A nanobody that binds this site on the dTMP kinase of Leptospira has to solve a mixed chemical problem. Strands and a neighbouring helix present hydrophobic side chains, but among them lie charges and backbone groups that are costly to bury without a partner.

Target sequence: MKIEKPIFVVFEGIDGSGKSTLCKSLTEKLTERGIPSVNFTEPTNFETGKYLRKFLRGEIDLERKEQIDAFLNDREESLRQNILPSLESGKNVLLDRYMYSTAAYQSGDDLLPETIIEKI

Starting nanobody: EVQLQASGGGLVRPGGSLRLSCAASGFTNNDYLMMWVRQAPGKGLEWVSAIIGPFDVISYADSVKGRFTISRDNAKNTLYLQMNSLKPEDTAVYYCAKVALLSDLKDRTYWGQGTQVTVSS

Predicted complex (target, then binder):
């Protein structure tokens, strides 16, 4: 079933244990009502996401520019392979995104699964 | 301009009830995913309940299922959280949020000032 205007929702800045449950629960409830929907996670399971997860686990070291590039590369694959095709087919997309916050990045803190909803 | 104002917090005893309100302006809450999120002292942000307005699809965190009810009044453009059977672990600052819809590439998640809920004997 196609909806007239699919939504794309990104969840960042929320406690990791609760974030996965929210994204899955909303997707399941939409699907139960016959509303086509899918959920995805970033980092992805593509090669770009596997590489990024090695960095996040501390298995490799990356300079700041390389860290930024790794996140951008994986987001591009997420968009190209997961998000856009799903939206184009008329499915809602709910995305569980790891947030690399500017504050943590500037402070030199480790990349944590913690998330914060950014204010505009 | 987008504005969200959460209110209705206060001090209650365990087992008590509160109803939080989130007045929205600058957008129609029924067009978005709206969410209640809380932050307990020394903890990160924890989602509590969400509603996808266009589909009227609702979800609750396991910790609040059966005790909390999210609802809205579209005429007032206001989101509510009815909290029953309150426990000390529900003590937190509660925020309401408008979750970004990236089908509008300029959209961002927005939330306003929170309201303090304290559950203490």
């Amino acid at each position: 079933m196609k909806i007239e205007k699919p939504i794309f929702v990104v969840f960042e800045g929320i406690d990791g244990s609760g974030k996965s449950t929210l994204c899955k629960s909303l997707t399941e409830k939409l699907t139960e009502r016959g509303i086509p929907s899918v959920n995805f996670t970033e980092p992805t399971n593509f090669e770009t996401g596997k590489y990024l997860r090695k960095f996040l686990r501390g298995e490799i070291d990356l300079e700041r520019k390389e860290q930024i590039d790794a996140f951008l590369n994986d987001r591009e694959e997420s968009l190209r392979q997961n998000i856009l095709p799903s939206l184009e087919s008329g499915k809602n997309v709910l995305l569980d995104r790891y947030m690399y916050s500017t504050a943590a990045y500037q402070s030199g803190d480790d990349l944590l699964p913690e998330t914060i909803i950014e204010k505009i | 301009e987008v504005q969200l104002q959460a209110s209705g917090g206060g001090l209650v005893r365990p087992g008590g009830s509160l109803r939080l309100s989130c007045a929205a302006s600058g957008f129609t809450n029924n067009d978005y995913l709206m969410m209640w999120v809380r932050q307990a002292p020394g903890k990160g942000l924890e989602w509590v309940s969400a509603i996808i307005g266009p589909f009227d699809v609702i979800s609750y965190a396991d910790s609040v299922k059966g005790r909390f009810t999210i609802s809205r009044d579209n005429a007032k453009n206001t989101l509510y959280l009815q909290m029953n059977s309150l426990k000390p672990e529900d003590t937190a600052v509660y925020y309401c949020a408008k979750v970004a819809l990236l089908s509008d590439l300029k959209d961002r998640t927005y939330w306003g000032q929170g309201t303090q809920v304290t559950v203490s004997s």

Every structure and binding effect described here was computed, and none was measured. Numbering is sequential along each chain rather than by an antibody scheme, and all replacements were in the binder.

Variant 1 combined Leu33Val in CDR1 with Ser103Arg in CDR3. The leucine had rested against target Val9 and Phe11, and the serine had grazed target Pro6 and Phe8. Predicted binding improved, and both were kept. The valine retained both partners and the arginine made only light contact, while binder Ala100 gained a backbone hydrogen bond to target Val10. Perhaps the smaller valine let CDR3 settle against the strand.

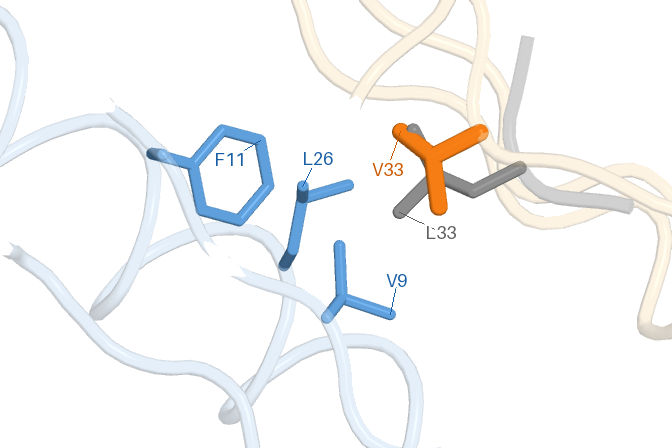
Leu33Val beside target Val9 and Phe11, with the old side chain gray, the new one orange and target residues blue. Dashes in these pictures mark polar contacts in a single prediction; a bond that most other predictions lack is treated as absent in the text.

Variant 2 introduced Ser59Leu, Ala100Ile and Arg108Tyr. The serine, in CDR2, had hydrogen-bonded to target Ser25 on the helix, the alanine had bonded to target Val10, and the arginine had no steady partner. Predicted affinity fell, and the set was dropped. No reliable binding mode emerged, so contacts could not explain the loss.

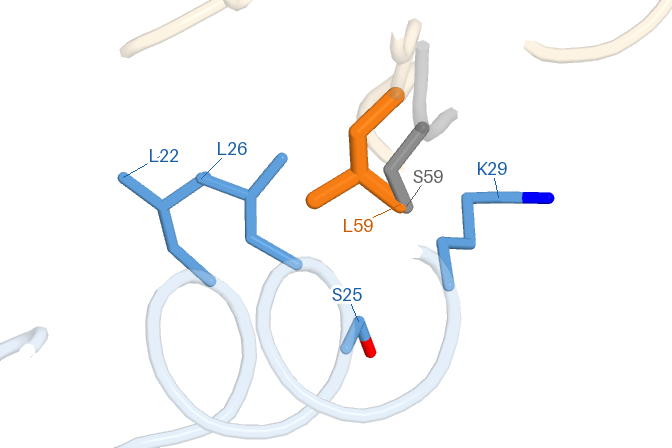
Ser59Leu with target Leu22, Ser25, Leu26 and Lys29.

Variant 3 paired Ser59Thr, at the same serine, with Val99Tyr in CDR3, where valine had touched target Val9 and Phe11. The pair was predicted to strengthen binding and was carried forward. Threonine preserved the bond to target Ser25. Tyrosine added contact with target Val10 and a hydrogen bond to the target's Glu12 backbone, although binder Ala100 lost its bond. Either replacement could have supplied the gain.

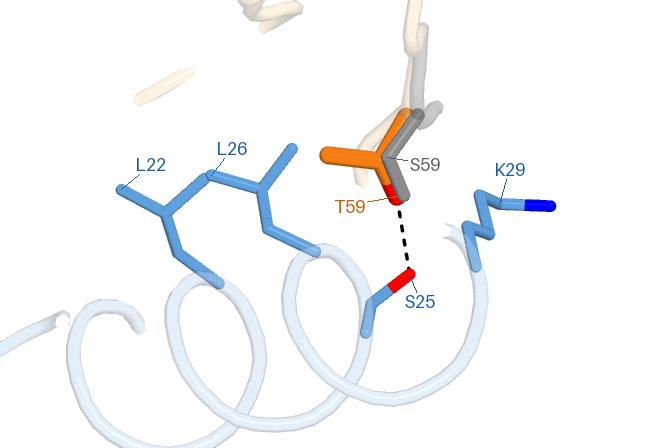
Ser59Thr with target Ser25, Leu26 and Lys29.

Variant 4 made Thr59Tyr, replacing the partner of target Ser25, and Arg103Val, where arginine had brushed target Pro6 and Leu87. The modelled interface deteriorated sharply. Tyrosine spread along the helix without the hydrogen bond, the binder shifted, and its framework Leu45 lost a backbone bond to target Asp15. The ring was probably too large.

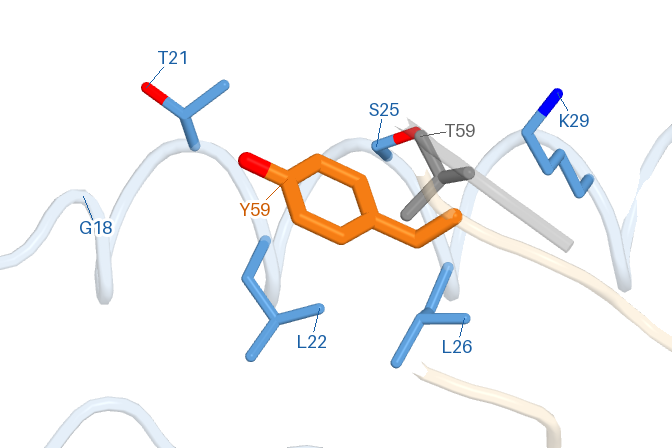
Thr59Tyr with target Thr21, Leu22, Ser25 and Leu26.

Variant 5 carried Ile58Asp, Arg103Gly and Leu105Arg. The isoleucine had skimmed target Lys29, the arginine had skimmed target Pro6 and Leu87, and the leucine had lain against target Glu114 and Ile117. Predicted binding was essentially unchanged, so variant 3 remained the best design so far. The aspartate's backbone bonded to target Lys29, while neither new CDR3 residue held a contact, so gains and losses may have cancelled.

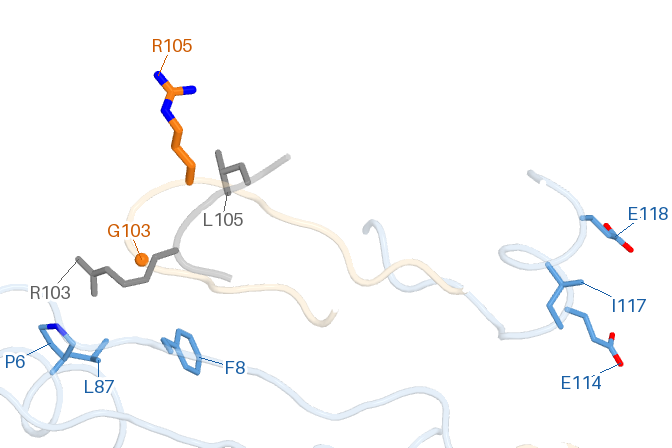
Arg103Gly and Leu105Arg with target Pro6, Leu87, Glu114 and Ile117.

Variant 6 joined Thr59Tyr to Arg103Trp, again replacing the partner of target Ser25 and the arginine near target Pro6. A large predicted loss followed. Tryptophan engaged target Lys5, Pro6 and Phe8, yet the bonds to target Ser25 and Asp15 vanished as before. That recurrence pointed to the tyrosine as the likely cause.

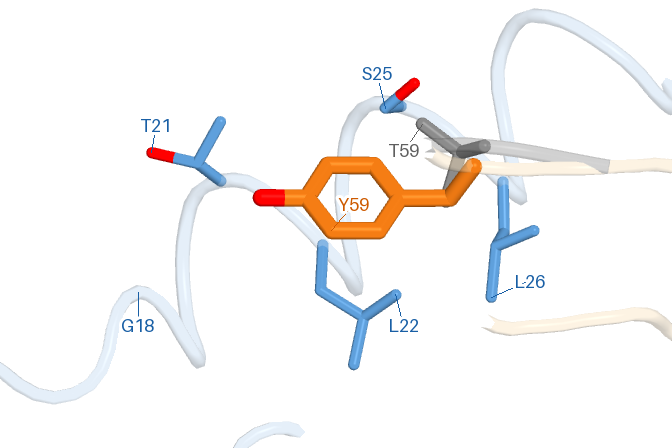
Thr59Tyr with target Thr21, Leu22, Ser25 and Leu26, the old binder overlaid on the new pose.

Variant 7 combined Phe55Tyr and Ile58Asp in CDR2. The phenylalanine had sat among target Ile7, Leu30, Ile35 and Asn92, and the isoleucine near target Lys29. Predicted affinity rose, making this the best design so far. Tyrosine kept most of the ring's contacts and hydrogen-bonded to target Asn92, and the aspartate's backbone again bonded to target Lys29. A hydroxyl plausibly suited the polar rim of this hydrophobic patch, though it was not tested alone.

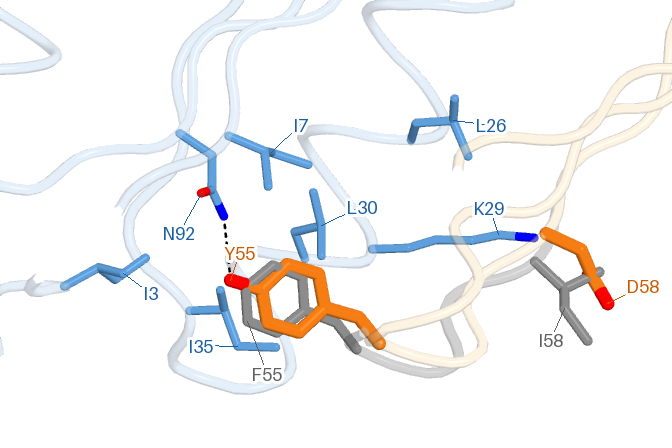
Phe55Tyr and Ile58Asp with target Lys29, Leu30, Ile35 and Asn92.

Variant 8 brought Ile52Leu, Asp58Pro and Tyr99Asp. The isoleucine had touched target Leu26 and Leu30, the aspartate had bonded to target Lys29, and the tyrosine had covered target Val9 to Phe11. Predicted binding was greatly reduced. Leucine traded target Leu26 for Ile7, proline lost the backbone bond, and the new aspartate scarcely reached the strand. A charge beside hydrophobic residues was one likely cost.

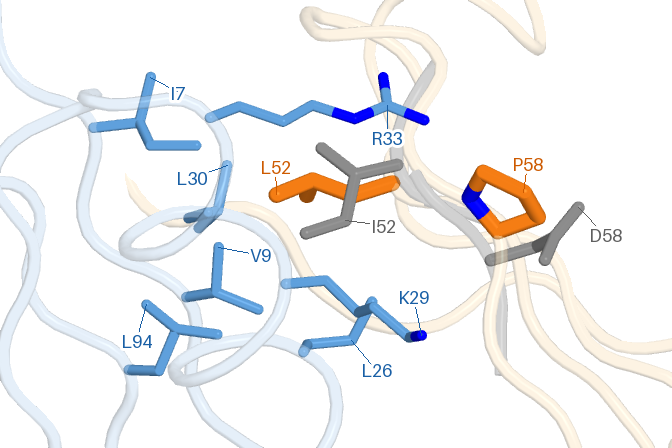
Ile52Leu and Asp58Pro with target Ile7, Leu26, Lys29 and Leu30.

Variant 9 made Met35Ile, where methionine had met target Phe11, and Ala100Phe, where alanine had grazed target Phe8 and Val9. The pair was predicted to weaken binding. Isoleucine kept the contact and phenylalanine reached target Val10, so the contacts offered no clear explanation.

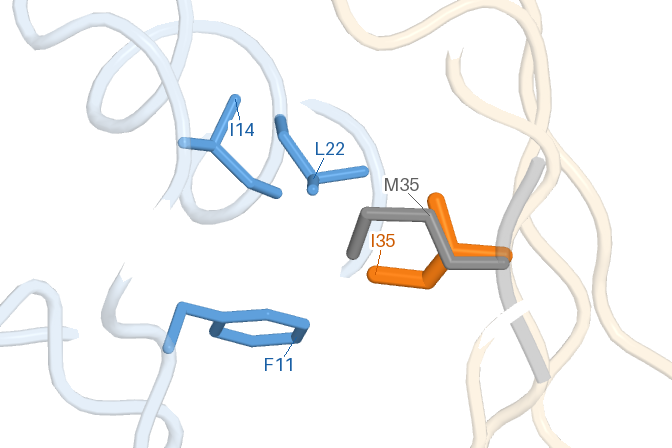
Met35Ile with target Phe11, Ile14 and Leu22.

Variant 10 enlarged three side chains through Ala50Val, Val57Phe and Tyr99Trp. The alanine had brushed target Leu22, the valine had touched target Lys29, Leu30 and Arg33, and the tyrosine had bonded to target Glu12. Predicted affinity fell steeply. All three found hydrophobic partners, but hydrogen bonds to target Glu12, Ser25 and Lys29 disappeared, and binder Lys65 approached the like charge of target Lys29. The extra bulk probably disturbed the fit.

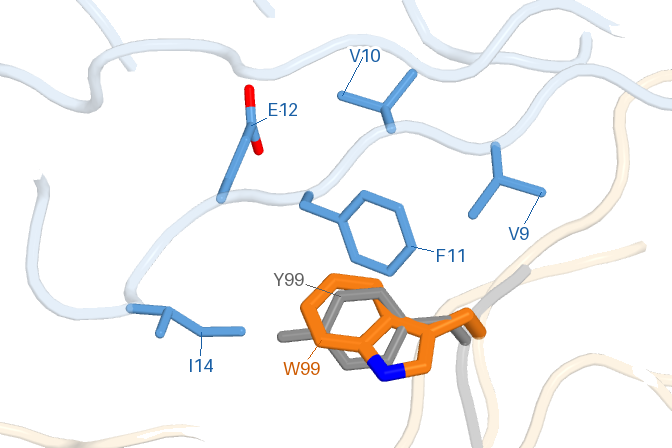
Tyr99Trp with target Val10, Phe11, Glu12 and Ile14.

Variant 11 applied Val57Ile and Asp58Lys to neighbours that had both contacted target Lys29. The modelled interface deteriorated. Isoleucine kept the valine's partners, but lysine lost the backbone bond, and binder Asp56 lost its bond to target Arg33. A positive charge may have been unwelcome beside these basic residues.

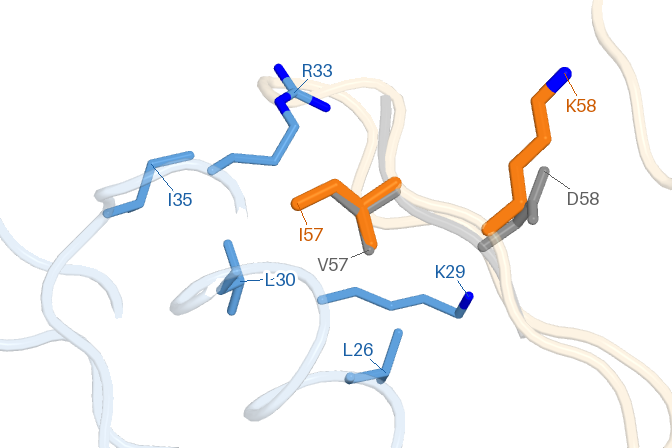
Val57Ile and Asp58Lys with target Lys29, Leu30 and Arg33.

Variant 12 combined Tyr99Arg, at the ring covering target Val9 to Phe11, with Leu105Val, at the leucine against target Glu114 and Ile117. The predicted loss was large. Arginine bonded to the target's Val10 backbone but gave up the ring's hydrophobic contacts, and valine held no steady partner. Both changes probably left nonpolar surface uncovered.

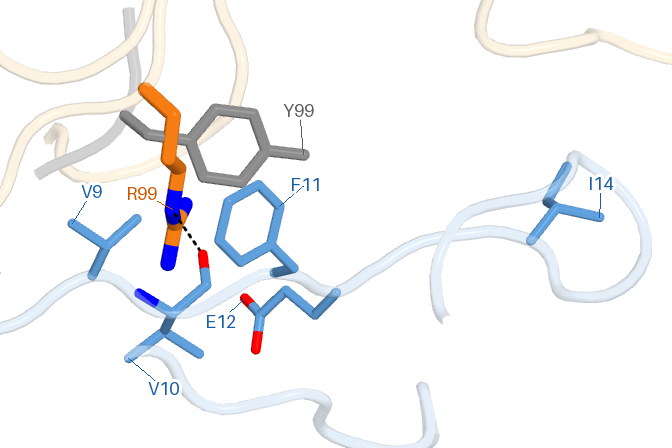
Tyr99Arg with target Val9, Val10 and Phe11.

Variant 13 made Thr59Ser and Tyr99Ile, whose predecessors had bonded to target Ser25 and Glu12, respectively. Predicted binding was reduced. Serine kept its bond, whereas isoleucine touched only target Val9, and the framework contacts rearranged. Losing contact with target Phe11 may have mattered.

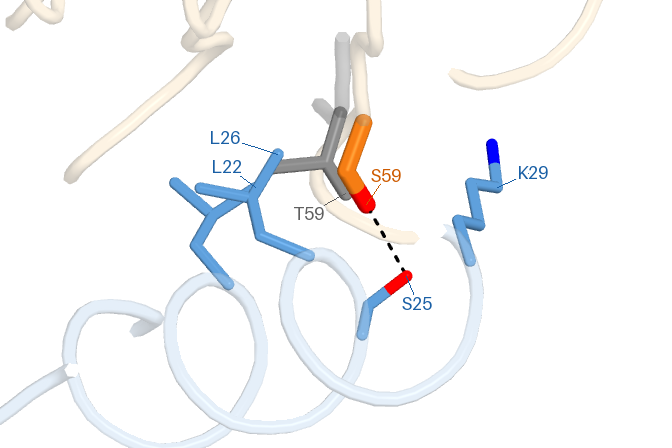
Thr59Ser with target Ser25 and Leu26.

Variant 14 introduced Tyr99His and Ala100Leu, where tyrosine had covered target Val9 to Phe11 and alanine had skimmed the same strand. Predicted affinity fell sharply, leaving variant 7 the best design so far. Histidine touched only target Phe11, leucine found no steady partner, and the bond to target Asp15 was lost. The smaller, more polar ring seemed to cover the strand poorly.

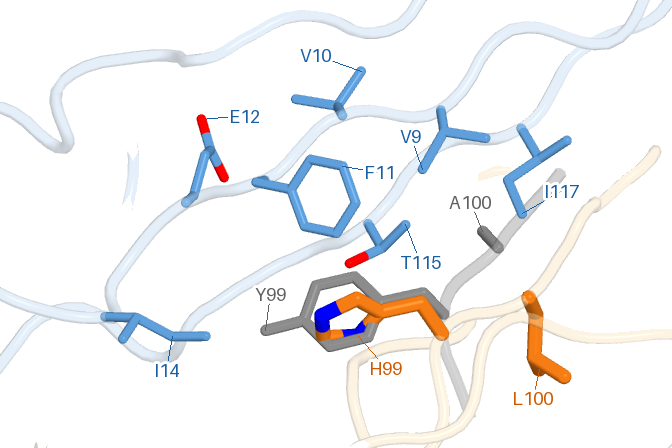
Tyr99His and Ala100Leu with target Val9, Val10 and Phe11.

Variant 15 carried Asn29Ile, Tyr99Val and Leu101Asn. The asparagine had no steady contact, the tyrosine had spanned target Val9 to Glu12, and the leucine had touched target Ile7. The modelled interface improved, and all three were kept. Isoleucine found no partner, while valine touched target Val9 and Phe11. The new asparagine bonded to the target's Phe8 backbone, and binder Ala100 regained its backbone bond to target Val10. Better pairing along the strand may have outweighed the lost ring.

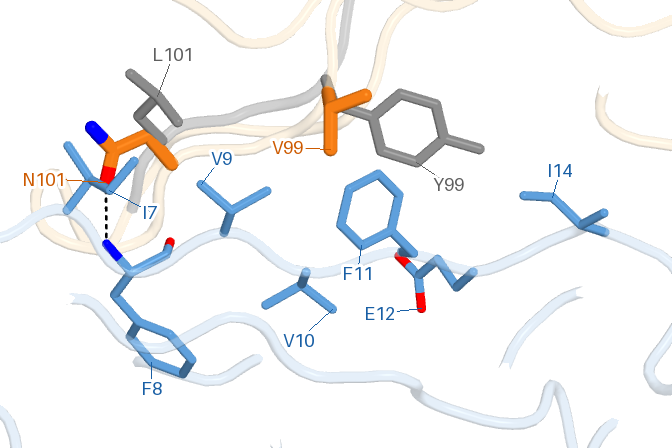
Tyr99Val and Leu101Asn with target Ile7, Phe8, Val9 and Phe11.

Variant 16 paired Asn101Ser, at the partner of target Phe8, with Lys106Asp, at a residue without steady contact. The result was a predicted loss. Serine kept the hydrogen bond, but binder Met35, Leu45 and Arg103 lost contacts with target Phe11, Asp15 and Pro6, respectively. The local contacts did not explain those changes.

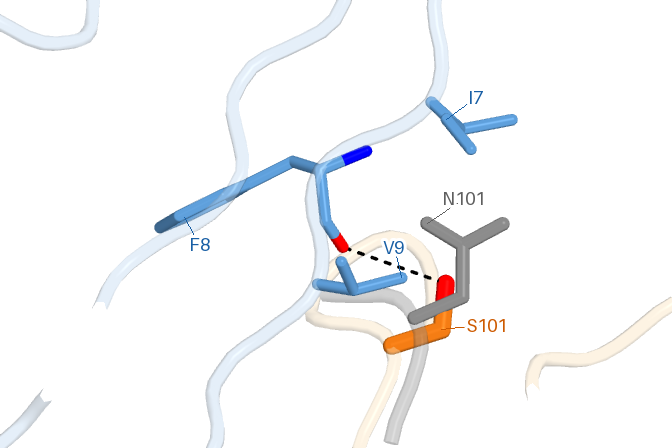
Asn101Ser with target Ile7, Phe8 and Val9.

Variant 15 was the best overall, with a confidently modelled interface and far better predicted binding than the start. It carried Asn29Ile, Leu33Val, Phe55Tyr, Ile58Asp, Ser59Thr, Leu101Asn and Ser103Arg.

Final sequence: EVQLQASGGGLVRPGGSLRLSCAASGFTINDYVMMWVRQAPGKGLEWVSAIIGPYDVDTYADSVKGRFTISRDNAKNTLYLQMNSLKPEDTAVYYCAKVANLRDLKDRTYWGQGTQVTVSS

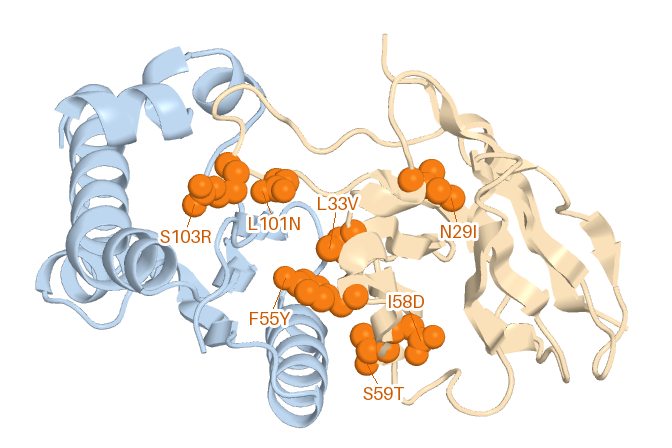
The final complex, with the target pale blue, the binder pale orange and side chains that differ from the start as orange spheres.

Along the target strand, the predictions favored hydrogen bonds from binder Ala100, Asn101, Leu102 and Arg103 to the backbone of target Pro6, Phe8 and Val10. They also favored hydrophobic cover from binder Val33, Met35 and position 99, where valine or tyrosine reached both target Val9 and Phe11. In the framework, binder Leu45 bonded to target Asp15, and binder Trp47 lay across the adjoining loop and helix.

Along the helix, the preferred binder had aliphatic residues at 52 and 57, a tyrosine at 55 reaching target Asn92, aspartate at 58, and a small hydroxyl side chain at 59 for target Ser25. Because replacements came in groups, the warnings remain inferences: the predictions argued against bulk at binder positions 59 and 100, lysine or proline at 58, and any residue at 99 that was charged or failed to cover both target Val9 and Phe11.